Student: The target is a type II secretion system protein from Pseudoalteromonas: MTVSAIDRATEKSELQETKMWLKNLGNRAFLLGTEILVEVERDKISIYNDVSKTSMLDSKAFKKLEFEPTLVRVNSQGFASPNSISFRYLGNESHFQFND

The starting nanobody is: QVQLVESGGGLVQAGGSLRLSCAVSGRDFDEYAMGWFRQAPGKEREFVAGITAVFGRTYVADSAKGRFTISRDNAKNSVYLQMDSLKPEDTALYYCAALDRRSSQNLPRPEYYDYWGQGTQVTVSS

In silico complex, binder last:
Amino acid sequence: MTVSAIDRATEKSELQETKMWLKNLGNRAFLLGTEILVEVERDKISIYNDVSKTSMLDSKAFKKLEFEPTLVRVNSQGFASPNSISFRYLGNESHFQFND
Amino acid sequence: QVQLVESGGGLVQAGGSLRLSCAVSGRDFDEYAMGWFRQAPGKEREFVAGITAVFGRTYVADSAKGRFTISRDNAKNSVYLQMDSLKPEDTALYYCAALDRRSSQNLPRPEYYDYWGQGTQVTVSS
């Protein structure tokens, strides 16, 4: 086993990190007691506290992930609509389900 | 500052074919899902076909399935509608429209589109 192989095994992938970040959005909306807006762009996701985008709560840029652009609303109960977004990772298409 | 310009409309006999083109100026074309809509006099705007931004998945209204094909060329910032087996009831003003960062569920919903072209007339004679 090379040092390079060990390094890859111990580092979180952009994909795994992103899945965890997205899964936590329901909890963030619930704790804030308000709807949040998730703006999904091809290589960036931005989180706002309302549809007017007056206050950005967070953002994440991506190098290996590409998303089909969409807008997701996460209500104050933590439920997303639409409940999934589509992405491509290293040439392979898949999706994230917000609500199991 | 996004402008959409349709072309390729005209007069054609029933059973004929036309290819509509939509040139999209401005930036971020690769972020837009694109749609074709049509409107005949006295009728509501009707979804014809749509295509997603990144994956290029296509959606065609039931009235046009098997006859119309939507495609896009991101290198040319263009969207196309190939219309085959045209019928008199296809006569309408055809619009290209851009859907900025919205779910593909919204492709058939004209109220969610951010930018619209001026339209190109298609007239199908019997």

Tutor: Nothing here is measured; the structures and all effects on binding are a model's predictions.

Student: Numbering sequentially along each chain, the first variant has aspartate in place of the binder's Glu31 and proline in place of Val54. How does it fare?

Tutor: It scores below the starting design, which remains our template, the best design so far. Glu31, in CDR1, hydrogen-bonds to the backbone of target Arg42 but sits near the like-charged Glu41. Val54, in CDR2, rests against target Arg42, Glu68 and Pro69, and its backbone hydrogen-bonds to Glu68. Aspartate keeps the negative charge and proline might disturb that backbone bond, but the variant's placement is too uncertain to blame either.

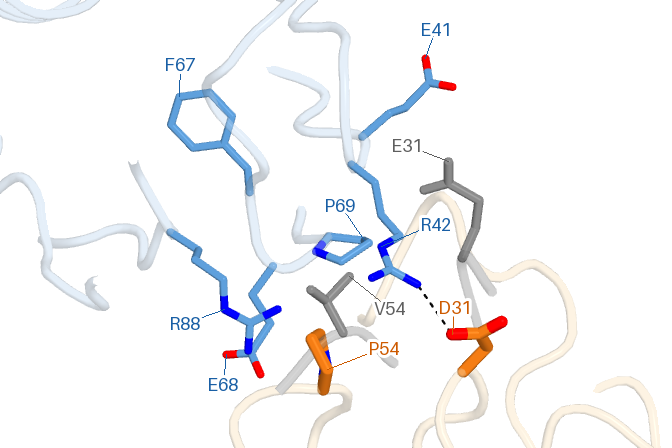
Aspartate at 31 and proline at 54 near target Glu41, Arg42, Glu68 and Pro69, with old side chains gray, new ones orange and target residues blue. Throughout, dashed lines are the polar contacts of just the one model drawn; a bond that most other predictions lack is treated as absent in the text.

Student: What about phenylalanine in place of Glu31, with lysine in place of Phe55?

Tutor: That pair scores far below the template. Phe55, in CDR2, lies against target Ser86, Phe87, Arg88 and Glu93, with a backbone hydrogen bond to Glu68. Lysine would trade its broad ring for a flexible, positive chain near Arg88. No reliable binding arrangement emerges, and the two edits cannot be separated.

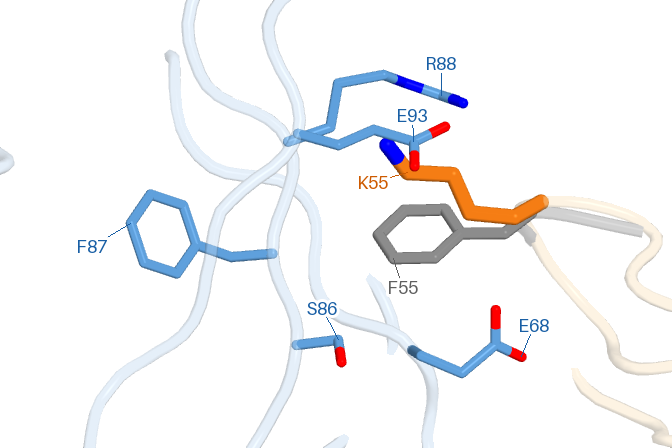
Lysine at 55, overlaid on the template's pose, with target Ser86, Phe87, Arg88 and Glu93.

Student: And valine in place of Phe55, with arginine in place of Ser103?

Tutor: This variant also scores far below the template, and its position on the target is unclear. Valine is hydrophobic but probably too short to cover what the ring covers. Ser103, in CDR3, makes a backbone hydrogen bond to target Thr70, where arginine would add considerable bulk. Either edit could be responsible.

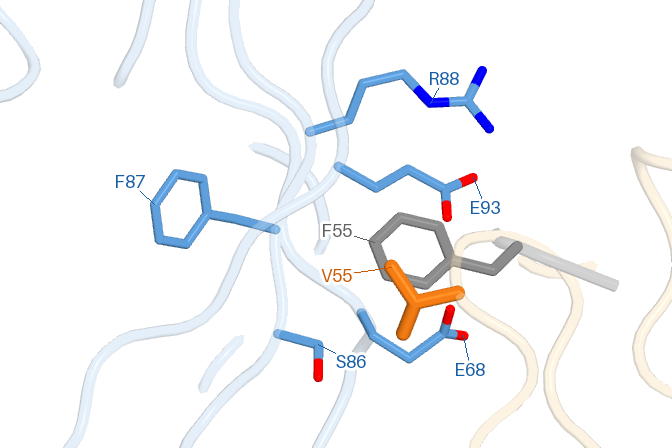
Valine at 55 with target Glu68, Ser86, Phe87 and Arg88.

Student: How does asparagine in place of Thr52 do?

Tutor: It scores below the template. Thr52, in CDR2, sits against target Glu68. Asparagine is also polar but lacks threonine's branched shape, so it may fit less snugly. The model gives no dependable new contacts to check that against.

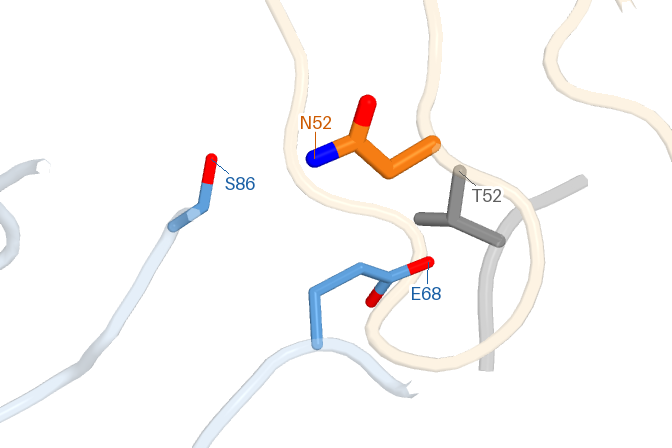
Asparagine at 52 with target Glu68 and Ser86.

Student: What does serine in place of Phe55 do?

Tutor: The variant scores far below the template, and the model cannot place it with confidence. This edit stands alone, so position 55 itself matters. Serine presumably leaves bare the target surface from Ser86 to Arg88 that the ring covers.

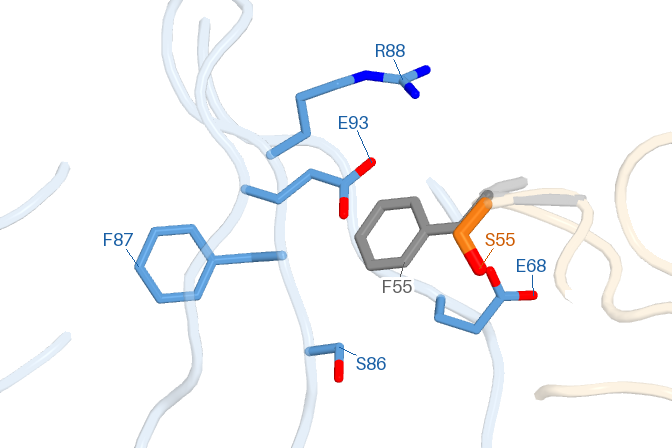
Serine at 55, overlaid on the template's pose, with target Ser86, Phe87 and Arg88.

Student: And tyrosine in place of Phe55?

Tutor: Tyrosine scores far below the template too, although it adds only a hydroxyl. An aromatic ring is evidently not enough. Perhaps the site by target Phe87, Arg88 and Glu93 has no room or bonding partner for that group, though the complex is too uncertain to show it.

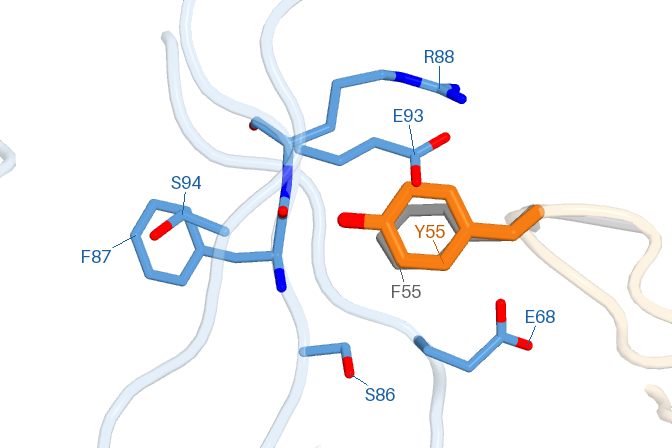
Tyrosine at 55, overlaid on the template's pose, with target Phe87, Arg88, Glu93 and Ser94.

Student: What happens with methionine in place of Ala53?

Tutor: The result scores below the template. Ala53, in CDR2, touches target Pro69 and hydrogen-bonds through its backbone to Glu68. With the binder's backbone so close to that target loop, a long side chain may be hard to accommodate. Where methionine ends up is unresolved.

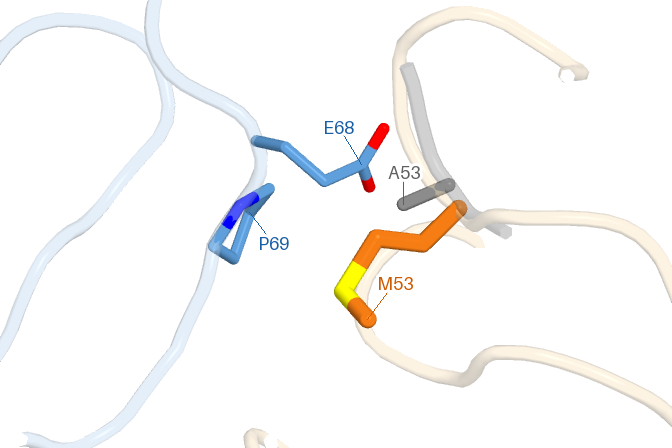
Methionine at 53 with target Glu68 and Pro69.

Student: How about aspartate in place of Phe55?

Tutor: It scores far below the template, with no trustworthy docking. Aspartate could in principle pair with target Arg88, but it gives up the ring and brings negative charge near Glu68 and Glu93. Taken with serine and tyrosine, this suggests the site wants both phenylalanine's size and its nonpolar character.

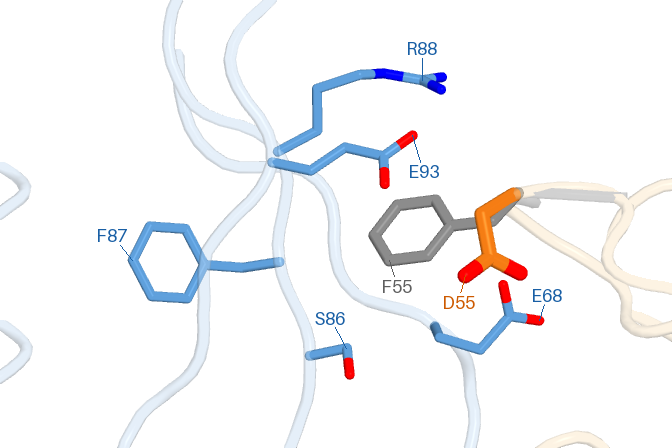
Aspartate at 55, overlaid on the template's pose, with target Glu68, Arg88 and Glu93.

Student: What comes of lysine in place of Glu31?

Tutor: This one scores above the template and replaces it. The hydrogen bond to target Arg42's backbone goes, but so does the like-charge pairing with Glu41. Lys31 only grazes target Pro69, so the benefit probably comes from removing repulsion beside an acidic surface. Elsewhere, Phe55 gains contact with target Phe67, Val54 loses its close fit against Glu68, and the binder's Arg101 comes near the target's like-charged Lys53.

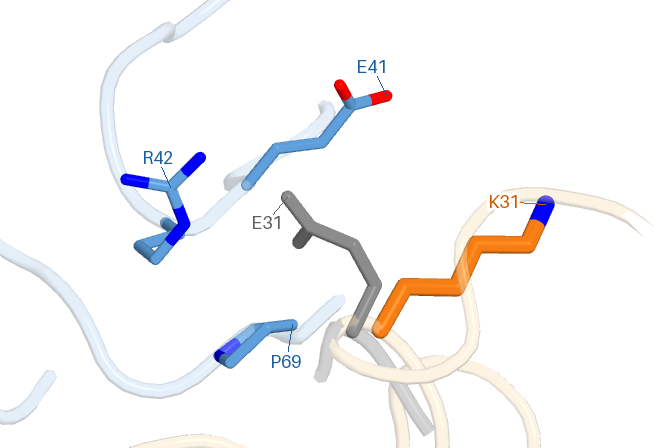
Lysine at 31 with target Glu41, Arg42 and Pro69.

Student: With Lys31 carried forward, what about serine in place of Val54?

Tutor: That scores far below the new template. Val54 nestles against target Arg42 and Pro69. Serine could keep the backbone bond to Glu68, but it offers little nonpolar surface to those neighbors, which may be why no convincing complex is predicted.

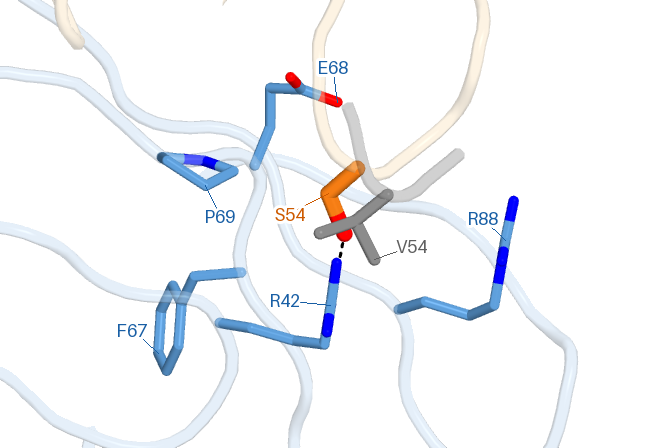
Serine at 54 with target Arg42, Glu68 and Pro69.

Student: And tyrosine in place of Ala53, with threonine in place of Val54?

Tutor: Together they score far below the template, leaving the binding geometry in doubt. Tyrosine puts a large ring where alanine meets target Pro69, while threonine keeps valine's shape but makes one branch polar beside Arg42 and Pro69. Crowding and a poorer nonpolar contact are both plausible, and this variant cannot distinguish them.

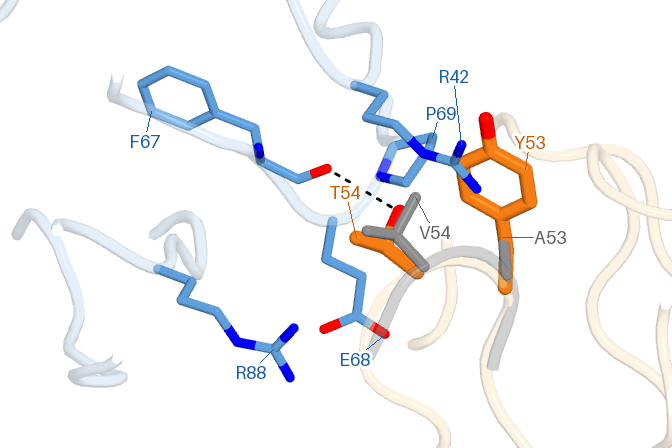
Tyrosine at 53 and threonine at 54 with target Arg42, Glu68 and Pro69.

Student: How does glycine in place of both Val54 and Arg57 fare?

Tutor: It scores far below the template, and the model settles on no clear arrangement. The edits remove valine's contact with target Arg42 and Pro69 and the salt bridge from Arg57 to target Glu93. Two glycines may also loosen CDR2. We cannot tell how much each loss matters.

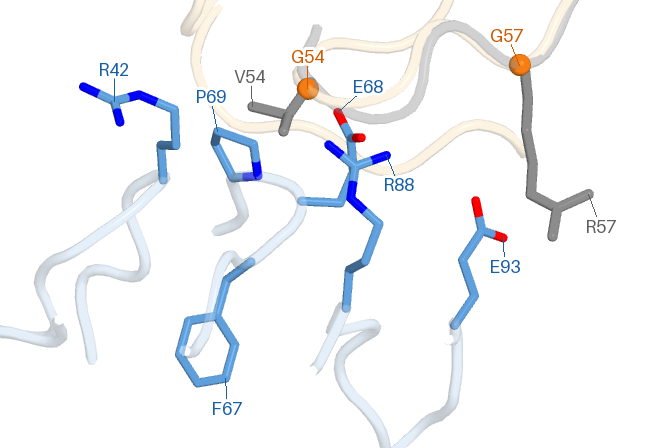
Glycines at 54 and 57, overlaid on the template's pose, with target Arg42, Pro69 and Glu93.

Student: What about asparagine in place of Asp30?

Tutor: It scores about level with the template, so Asp30 stays. The salt bridge from this CDR1 residue to target Arg42 disappears, and the neutral Asn30 only brushes Pro69. The binder's Arg101 also loses its close fit against target Glu39 and its salt bridge to Glu41. The contacts don't explain why this costs so little, but those bridges seem dispensable.

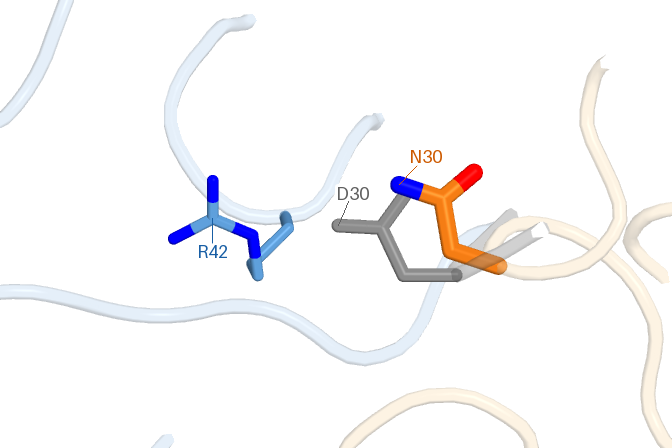
Asparagine at 30 with target Arg42.

Student: And lysine in place of Ala53, with threonine in place of Ser103?

Tutor: The combination scores far below the template and cannot be positioned reliably. Lysine might seem suited to target Glu68, but like methionine it is long for the spot beside Pro69. Ser103 makes only slight contact with target Thr70 in this template. That makes position 53 the likelier cause, though neither edit is tested alone.

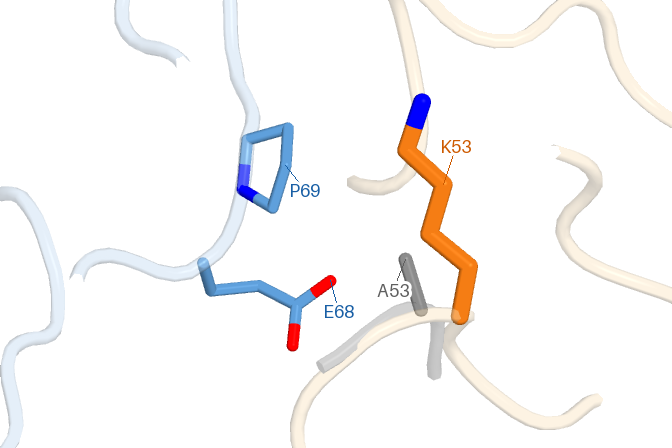
Lysine at 53 with target Glu68 and Pro69.

Student: What happens with leucine in place of Arg101 and proline in place of Ser103?

Tutor: The variant scores above the template, and both CDR3 edits are carried forward. Arg101 forms salt bridges with target Glu39 and Glu41 but lies near the target's positive Lys53. Leucine gives up the bridges and the close fit against Leu71, and sheds that repulsion. It still lies against Glu39, Pro69 and Thr70 and keeps the backbone-to-backbone hydrogen bond with Leu71. Pro103 trades serine's faint contact with Thr70 for a seat against target Pro82, and may stiffen the loop. Nonpolar contact seems to serve well here, but the credit belongs to the pair.

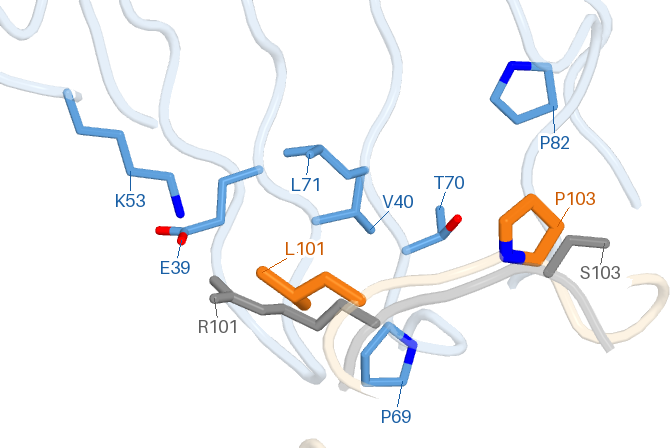
Leucine at 101 and proline at 103 with target Glu39, Lys53, Pro69, Thr70, Leu71 and Pro82.

Student: On this template, how does serine in place of Val54 do?

Tutor: It scores below the template, a smaller drop than before. Ser54 keeps the backbone bond to target Glu68, lies against that residue and hydrogen-bonds to the backbone of Phe67. The binder's Thr52 gains a hydrogen bond to Glu68, and Phe55 reaches target Glu66. However, valine's contacts with Arg42 and Pro69 vanish, as does Asp30's salt bridge. The added polar bonds apparently fail to replace valine's nonpolar fit.

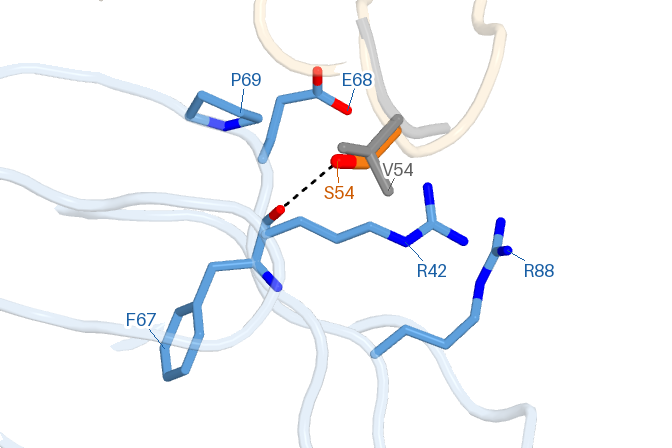
Serine at 54 with target Arg42, Phe67, Glu68 and Pro69.

Student: What about tyrosine in place of Arg102?

Tutor: Tyrosine there scores below the template. Arg102, in CDR3, only skims target Pro69 and Thr70. Tyr102 hydrogen-bonds to Glu68 and makes a backbone hydrogen bond to Thr70, but the binder's Pro103 comes away from target Pro82. That lost contact, or the loss of positive charge near an acidic surface, may outweigh the new bonds.

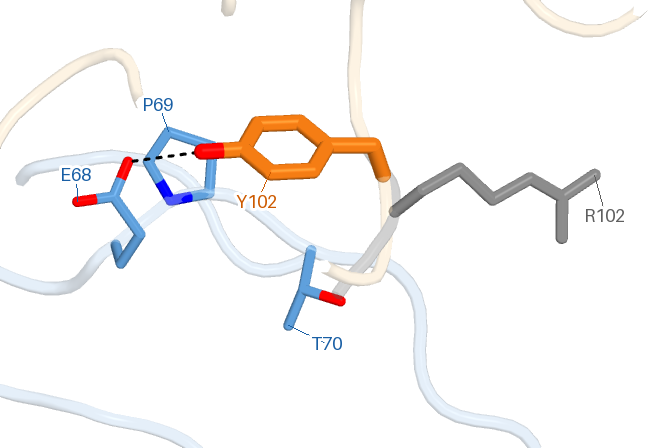
Tyrosine at 102 with target Glu68, Pro69 and Thr70.

Student: And proline in place of Ala53?

Tutor: It scores above the template and is kept. Proline, which has no backbone NH, loses alanine's hydrogen bond to target Glu68 but stays against Pro69. The binder's Thr52 now hydrogen-bonds to Glu68, and Arg57 to Ser86. Leu101 gains contact with target Glu41 while losing Thr70 and its backbone bond to Leu71. Unlike methionine, proline is compact, and it may hold CDR2 in a shape that suits this surface.

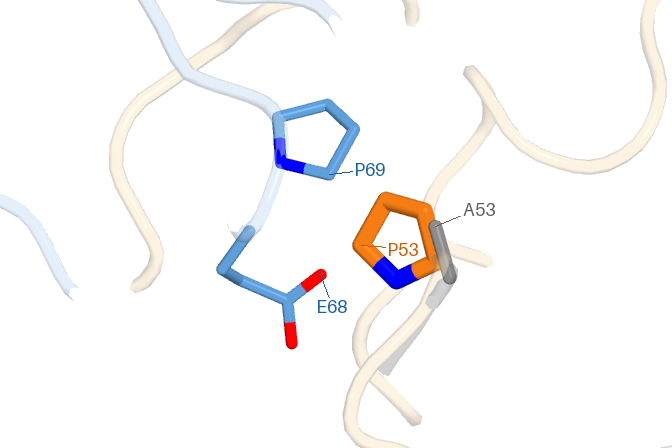
Proline at 53 with target Glu68 and Pro69.

Student: Which design is best overall?

Tutor: That last variant, carrying Lys31, Pro53, Leu101 and Pro103. It scores far above the start, though its predicted interface is only moderately confident.

Its sequence is: QVQLVESGGGLVQAGGSLRLSCAVSGRDFDKYAMGWFRQAPGKEREFVAGITPVFGRTYVADSAKGRFTISRDNAKNSVYLQMDSLKPEDTALYYCAALDLRPSQNLPRPEYYDYWGQGTQVTVSS

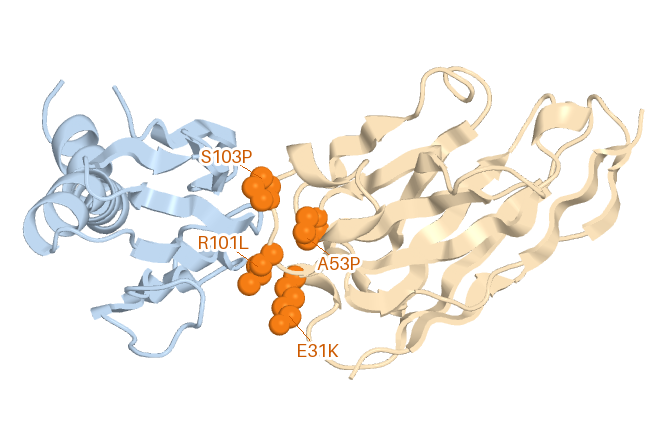
The whole final complex, with the target pale blue, the binder pale orange and side chains that differ from the start as orange spheres.

Student: So what does this target want from a binder?

Tutor: The predictions favor an interface centered on CDR2. They want phenylalanine at 55, against target Phe67, Glu68, Ser86, Phe87, Arg88 and Glu93, and nonpolar valine at 54, against Arg42 and Pro69, with both backbones bonding to Glu68. Position 53 does best with compact, rigid proline. Thr52 bonds to Glu68 and does better than asparagine, while Arg57 reaches Ser86 and Glu93, though its contribution is never isolated.

In CDR3, they favor leucine at 101 together with proline at 103, lying against target Glu39, Glu41, Pro69 and Pro82. In CDR1, lysine beats glutamate at 31, and position 30 accepts aspartate or asparagine.

They argue against replacing Phe55, even with tyrosine, and against long side chains at 53, serine at 54, tyrosine at 102 and negative charge beside target Glu41. Extra hydrogen bonds are not predicted to help when they come at the cost of close nonpolar contact.